Client: How does a nanobody grip a site that mixes greasy side chains, charged arginines and exposed backbone? The target is a head-tail adaptor protein from Pseudomonadota.

Target sequence: MGGHIDGVFSSPPVTVKANEGGGYDDEGVWVPGTPIEETYTATIQPLTDREIDNIMRAGVRLLDPRRVYINSGDLEKLRLVSDVEFLGQRWLIIRSDIRPWRTYAKIIVSRYDSQPKPASPPDPQP

Starting nanobody: QVQLVESGGGLVQPGRSLRLSCAASGYIFNILFMAWYRQAPGKQRELVASILFNGRANYADSVKGRFTISRDNGKNTVYLQMNSLKPEDTAVYYCNVDLGLYWGQGTQVTVSS

Consultant: It has to cover nonpolar surface without leaving buried polar groups unpaired. Every structure and binding verdict here comes from computation, not experiment. Numbering is sequential along each chain, with no antibody scheme, and each variant is built on and compared with the incumbent, the best design so far.

Client: What about swapping the binder's asparagine 30 to phenylalanine, aspartate 98 to proline and leucine 99 to tyrosine?

Consultant: Asn30 touches target Arg79. In CDR3, Asp98 holds target Arg95 through a salt bridge and a backbone hydrogen bond, while Leu99 leans on the same arginine. Predicted affinity falls sharply, and no reliable pose emerges. Proline lacks both the charge and a backbone NH, a plausible cause, though the swaps are not separated.

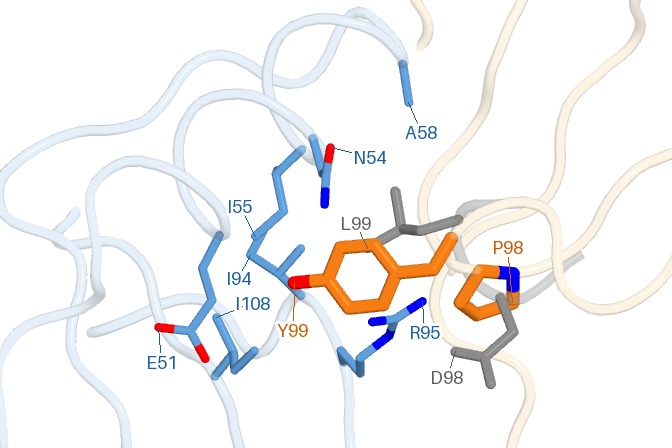
Leucine 99 to tyrosine and aspartate 98 to proline, overlaid on the earlier pose near target Ile94 and Arg95, with old side chains gray, new ones orange and target residues blue. Each close-up shows one of several predicted models, with close polar atoms joined by dashes; a bond that most other predictions lack is treated as absent in the text.

Client: And phenylalanine 33 to leucine, aspartate 98 to tryptophan and leucine 99 to asparagine?

Consultant: Phe33 covers target Ala58 and Val60; the other two engage target Arg95. This variant ranks far lower. Its placement is uncertain, but it probably sacrifices both charge pairing and nonpolar cover.

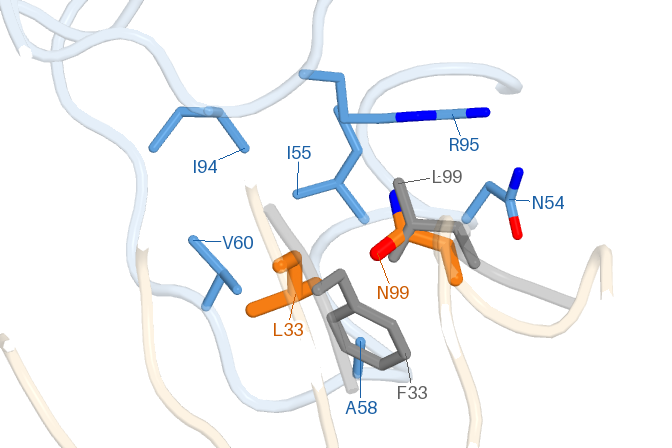
Leucine 99 to asparagine and phenylalanine 33 to leucine, near target Ala58, Val60 and Arg95.

Client: What does asparagine 58 to threonine do alone?

Consultant: The binder's Asn58, in CDR2, rests against target Gly59. The result is a poorer predicted binder. Threonine keeps that contact and adds a hydrogen bond to the glycine's backbone, so the contacts do not explain the drop.

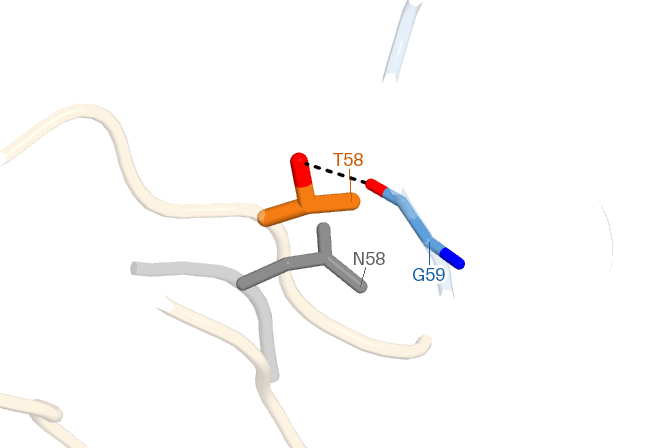
Asparagine 58 to threonine, beside target Gly59.

Client: Phenylalanine 53 to arginine?

Consultant: Phe53, also in CDR2, lies against target Ser82. Predicted affinity is about level, and the incumbent stays. Arginine only grazes the serine, suggesting that an aromatic ring is not essential here.

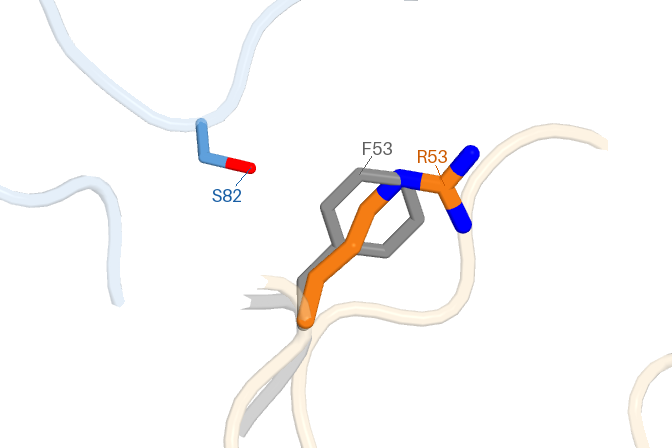
Phenylalanine 53 to arginine, beside target Ser82.

Client: How about leucine 32 to asparagine, serine 50 to threonine and aspartate 98 to phenylalanine?

Consultant: Leu32, in CDR1, sits along the target strand from Ile93 to Ser96. Ser50 hydrogen-bonds to the backbone of target Ala58, and Asp98 pairs with target Arg95. The combination is computed to be strongly unfavorable. Without a dependable pose, I can only suspect lost strand packing and the missing salt bridge.

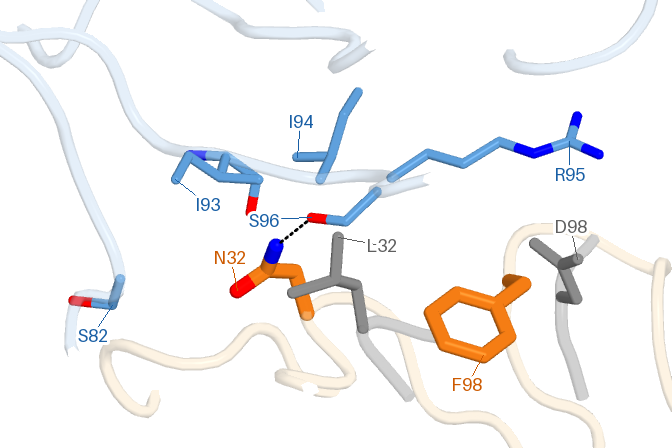
Leucine 32 to asparagine and aspartate 98 to phenylalanine, along target Ile93 to Ser96.

Client: What if the only swap is phenylalanine 53 to asparagine?

Consultant: That again replaces the ring beside target Ser82. Predicted affinity falls steeply, leaving no trustworthy pose. Since arginine is tolerated, the position may need a long or bulky side chain with some nonpolar surface.

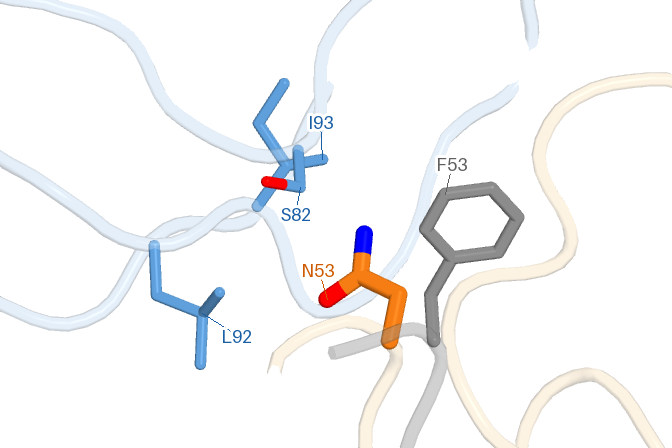
Phenylalanine 53 to asparagine, near target Ser82, Leu92 and Ile93.

Client: Suppose phenylalanine 53 to asparagine comes with phenylalanine 29 to valine and leucine 52 to phenylalanine?

Consultant: The original residues touch target Ser82, Arg79 and Val60, respectively. This variant ranks lower, though less drastically than with Asn53 alone. Its pose is too uncertain to show why.

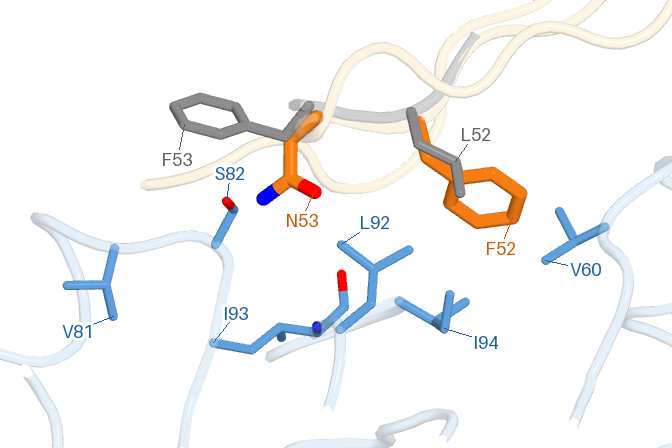
Leucine 52 to phenylalanine and phenylalanine 53 to asparagine, overlaid on the earlier pose near target Val60 and Ser82.

Client: And leucine 99 to isoleucine?

Consultant: Leu99 contacts target Arg95. Predicted affinity rises, making this the incumbent. Ile99 keeps that contact and also reaches Ile55 and Ala58 on the target helix, perhaps because its branching suits that nonpolar surface. Elsewhere, binder Asn30 gains a hydrogen bond to the backbone of target Leu80 and binder Leu32 meets target Ser82, although Asp98 loses its backbone hydrogen bond to target Arg95.

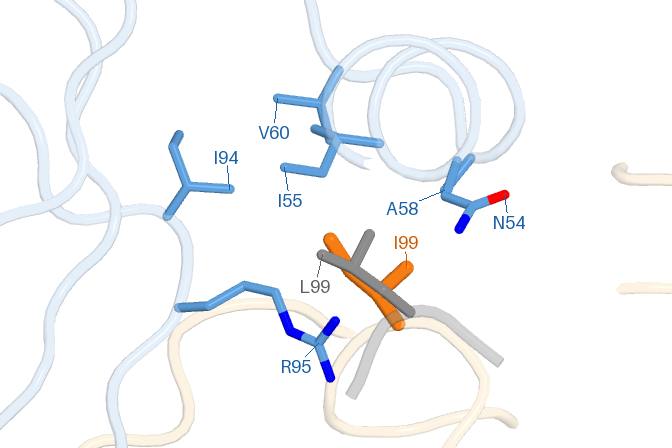
Leucine 99 to isoleucine, among target Ile55, Ala58 and Arg95.

Client: What about phenylalanine 33 to aspartate, serine 50 to glutamine and asparagine 58 to tyrosine?

Consultant: All three meet the target stretch from Ala58 to Val60. The variant is a much poorer predicted binder and cannot be placed reliably. A charge against nonpolar surface could be costly, as could larger side chains crowding the target backbone.

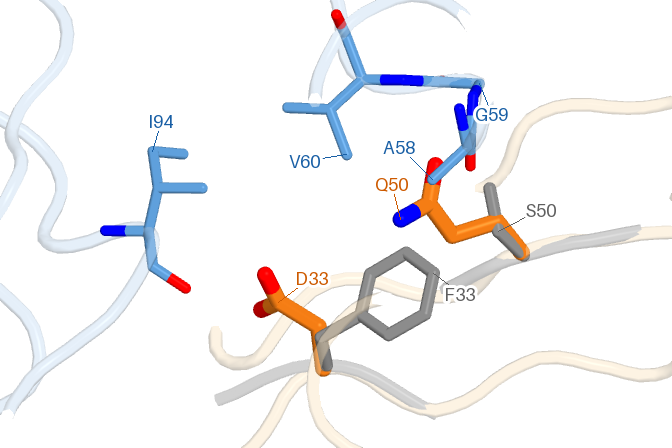
Phenylalanine 33 to aspartate and serine 50 to glutamine, overlaid on the earlier pose near target Ala58, Gly59 and Val60.

Client: Phenylalanine 29 to serine, serine 50 to threonine and phenylalanine 53 to valine?

Consultant: Their target partners are Arg79, the Ala58 backbone and Ser82, in that order. The set ranks far lower, with its geometry unresolved. Removing both rings may cost packing, but threonine could contribute too.

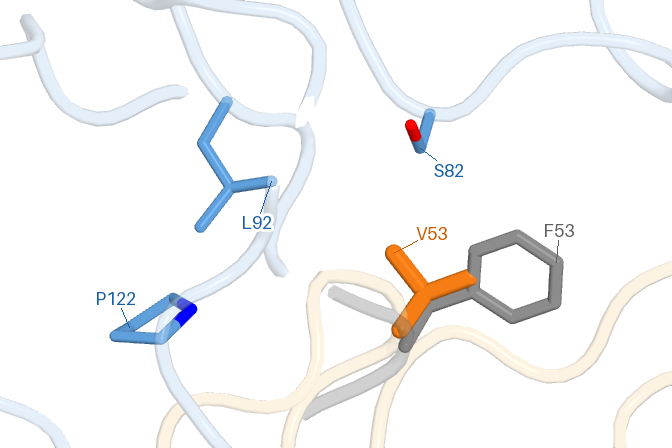
Phenylalanine 53 to valine, near target Ser82 and Leu92.

Client: How does phenylalanine 53 to proline fare?

Consultant: The incumbent's ring still lies on target Ser82. This swap is computed to be highly unfavorable, and no convincing pose results. Proline's short reach fits the size explanation, and it may also distort the loop.

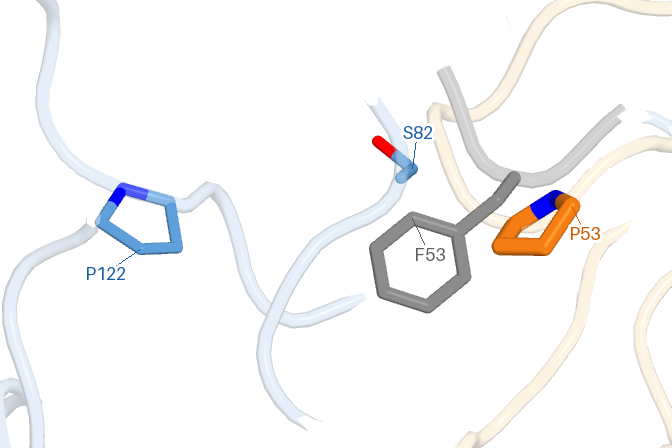
Phenylalanine 53 to proline, near target Ser82 and Pro122.

Client: And asparagine 58 to valine?

Consultant: Asn58 borders target Gly59. Predicted affinity falls a long way. Valine still touches the glycine, while binder Asn30 loses its bond to target Leu80. Valine and threonine both branch close to the backbone, which may fit badly here, with threonine's hydroxyl perhaps softening the penalty.

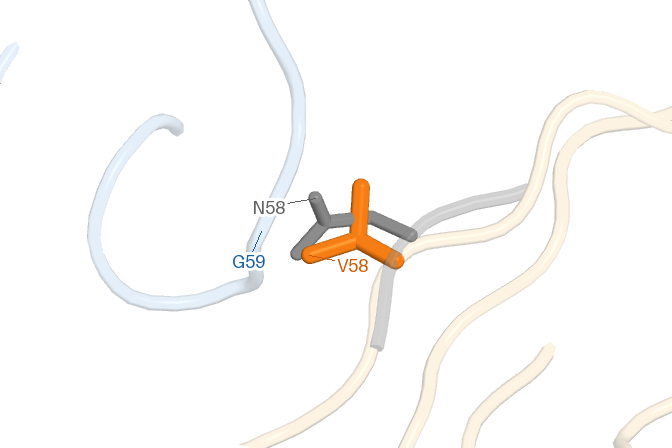
Asparagine 58 to valine, beside target Gly59.

Client: What of phenylalanine 53 to glutamate, asparagine 58 to aspartate and isoleucine 99 to phenylalanine?

Consultant: Phe53 meets target Ser82, Asn58 meets target Gly59, and Ile99 nestles among target Ile55, Ala58 and Arg95. The variant ranks far below the incumbent and has no clear pose. Neither acid replaces a residue touching an arginine, so both may shed water without a compensating charge; the new ring may also be too bulky.

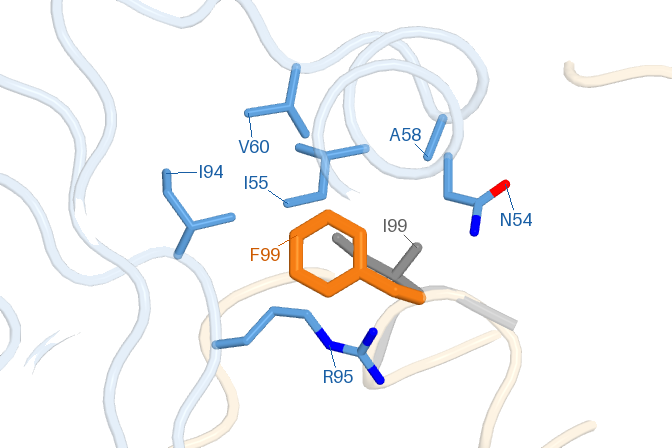
Isoleucine 99 to phenylalanine, overlaid on the earlier pose near target Ile55, Ala58 and Arg95.

Client: How about isoleucine 28 to threonine, phenylalanine 33 to tyrosine and isoleucine 99 to leucine?

Consultant: Ile28 has no lasting target contact, Phe33 covers target Ala58 and Val60, and Ile99 spans the target helix and Arg95. This is a better predicted binder, and all three swaps pass into the new incumbent.

Tyr33 keeps the ring's packing and adds a hydrogen bond to the backbone of target Ala58, while binder Ser50 shifts its bond from there to the backbone of target Gly59. Leu99 touches only target Arg95, to which Asp98 regains its backbone bond, and binder Asn30 loses its bonds to the backbone of target Leu80 and Val81. Tyrosine's hydroxyl is an attractive explanation, but no variant isolates it.

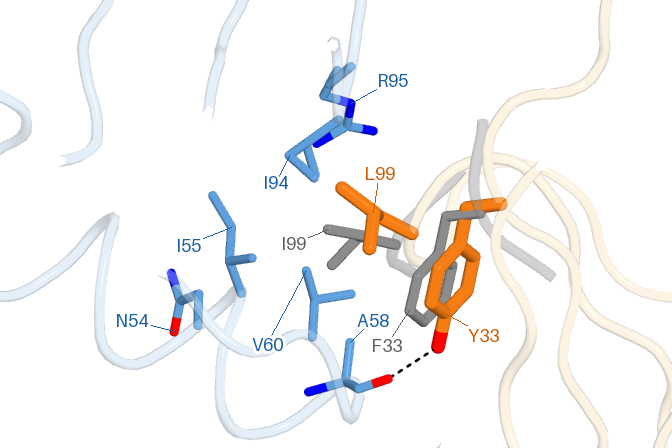
Isoleucine 99 to leucine and phenylalanine 33 to tyrosine, near target Ala58, Val60 and Arg95.

Client: Threonine 28 to phenylalanine?

Consultant: Thr28 makes no consistent contact with the target. The ranking hardly moves, so the incumbent stands. Phenylalanine finds no steady partner either, which probably explains the indifference, even though binder Asn54 picks up a hydrogen bond to target Tyr112.

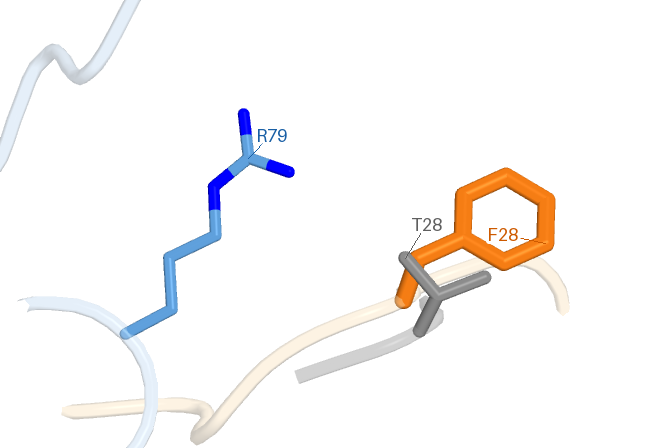
Threonine 28 to phenylalanine, shown with target Arg79.

Client: What about leucine 32 to asparagine, tyrosine 33 to phenylalanine and aspartate 98 to asparagine?

Consultant: Leu32 now touches target Ser82 and Ile93 through Arg95, Tyr33 engages target Ala58 and Val60, and Asp98 pairs with target Arg95. Predicted affinity falls heavily. Asn32 retains packing only against target Ile93, Phe33 lacks the hydrogen bond, Asn98 forfeits the salt bridge, and binder Leu52 leaves target Val60. Both new asparagines hydrogen-bond to target Ser96, but these and other small gains apparently cannot offset the losses.

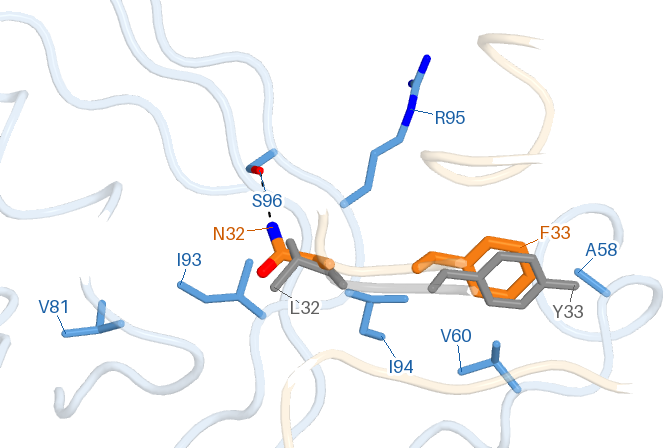
Leucine 32 to asparagine and tyrosine 33 to phenylalanine, near target Ala58, Val60, Ile93 and Ser96.

Client: And leucine 32 to phenylalanine, phenylalanine 53 to serine and aspartate 98 to asparagine?

Consultant: Leu32 lies on the target strand, Phe53 now just brushes target Ser82, and Asp98 balances target Arg95. Together the swaps are computed to be very unfavorable. No firm pose is available; crowding at 32, lost bulk at 53 and lost charge at 98 are all candidates.

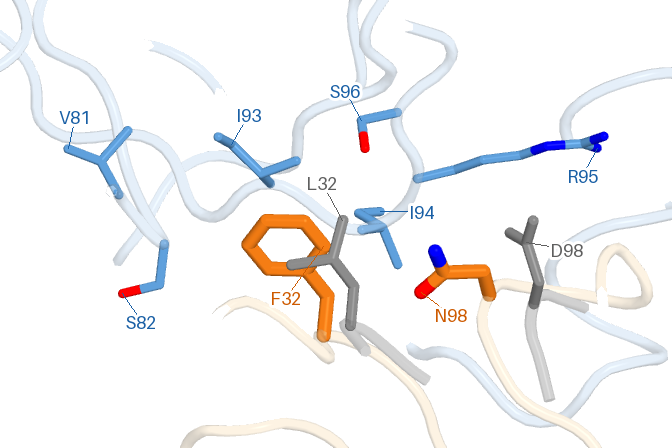
Leucine 32 to phenylalanine and aspartate 98 to asparagine, near target Ser82, Ile94 and Arg95.

Client: Glycine 55 to alanine, asparagine 58 to alanine and leucine 99 to serine?

Consultant: The binder's Gly55 has no regular target partner, while Asn58 adjoins target Gly59 and Leu99 flanks target Arg95. This variant ranks much lower, with no settled placement. Shortening the contacting side chains may leave gaps, and replacing glycine may strain CDR2.

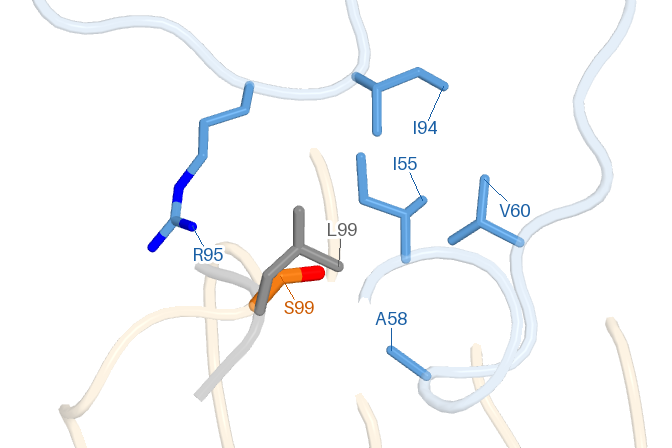
Leucine 99 to serine, overlaid on the earlier pose near target Ile55, Ala58 and Arg95.

Client: Which design comes out best overall?

Consultant: The one that differs from the start by isoleucine 28 to threonine and phenylalanine 33 to tyrosine. It ranks far higher than the starting nanobody, and its modelled interface carries moderate confidence.

Final sequence: QVQLVESGGGLVQPGRSLRLSCAASGYTFNILYMAWYRQAPGKQRELVASILFNGRANYADSVKGRFTISRDNGKNTVYLQMNSLKPEDTAVYYCNVDLGLYWGQGTQVTVSS

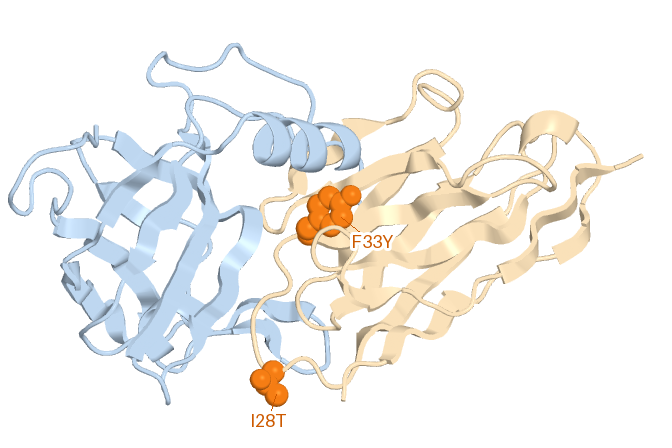
The whole final complex, with the target pale blue, the binder pale orange and the changed side chains, Thr28 and Tyr33, as orange spheres.

Client: So what does this target want from a binder?

Consultant: The predictions favor nonpolar packing backed by well-placed polar groups. At the target's Ala58 to Val60 stretch, that means tyrosine at binder position 33, a small hydrogen-bonding serine at 50, leucine at 52 and asparagine at 58. Along the target strand bearing Arg95, they favor leucine at 32, a negative aspartate at 98 and an aliphatic residue at 99. Isoleucine outranks leucine there alongside Phe33, but is untested with Tyr33. Position 53 accepts phenylalanine or arginine, and 28 appears permissive.

Single swaps argue against threonine or valine at 58 and asparagine or proline at 53. Combined swaps warn, less specifically, against removing the charge at 98 or putting small polar residues at 32, 33 or 99. An extra hydrogen bond alone does not ensure higher predicted affinity.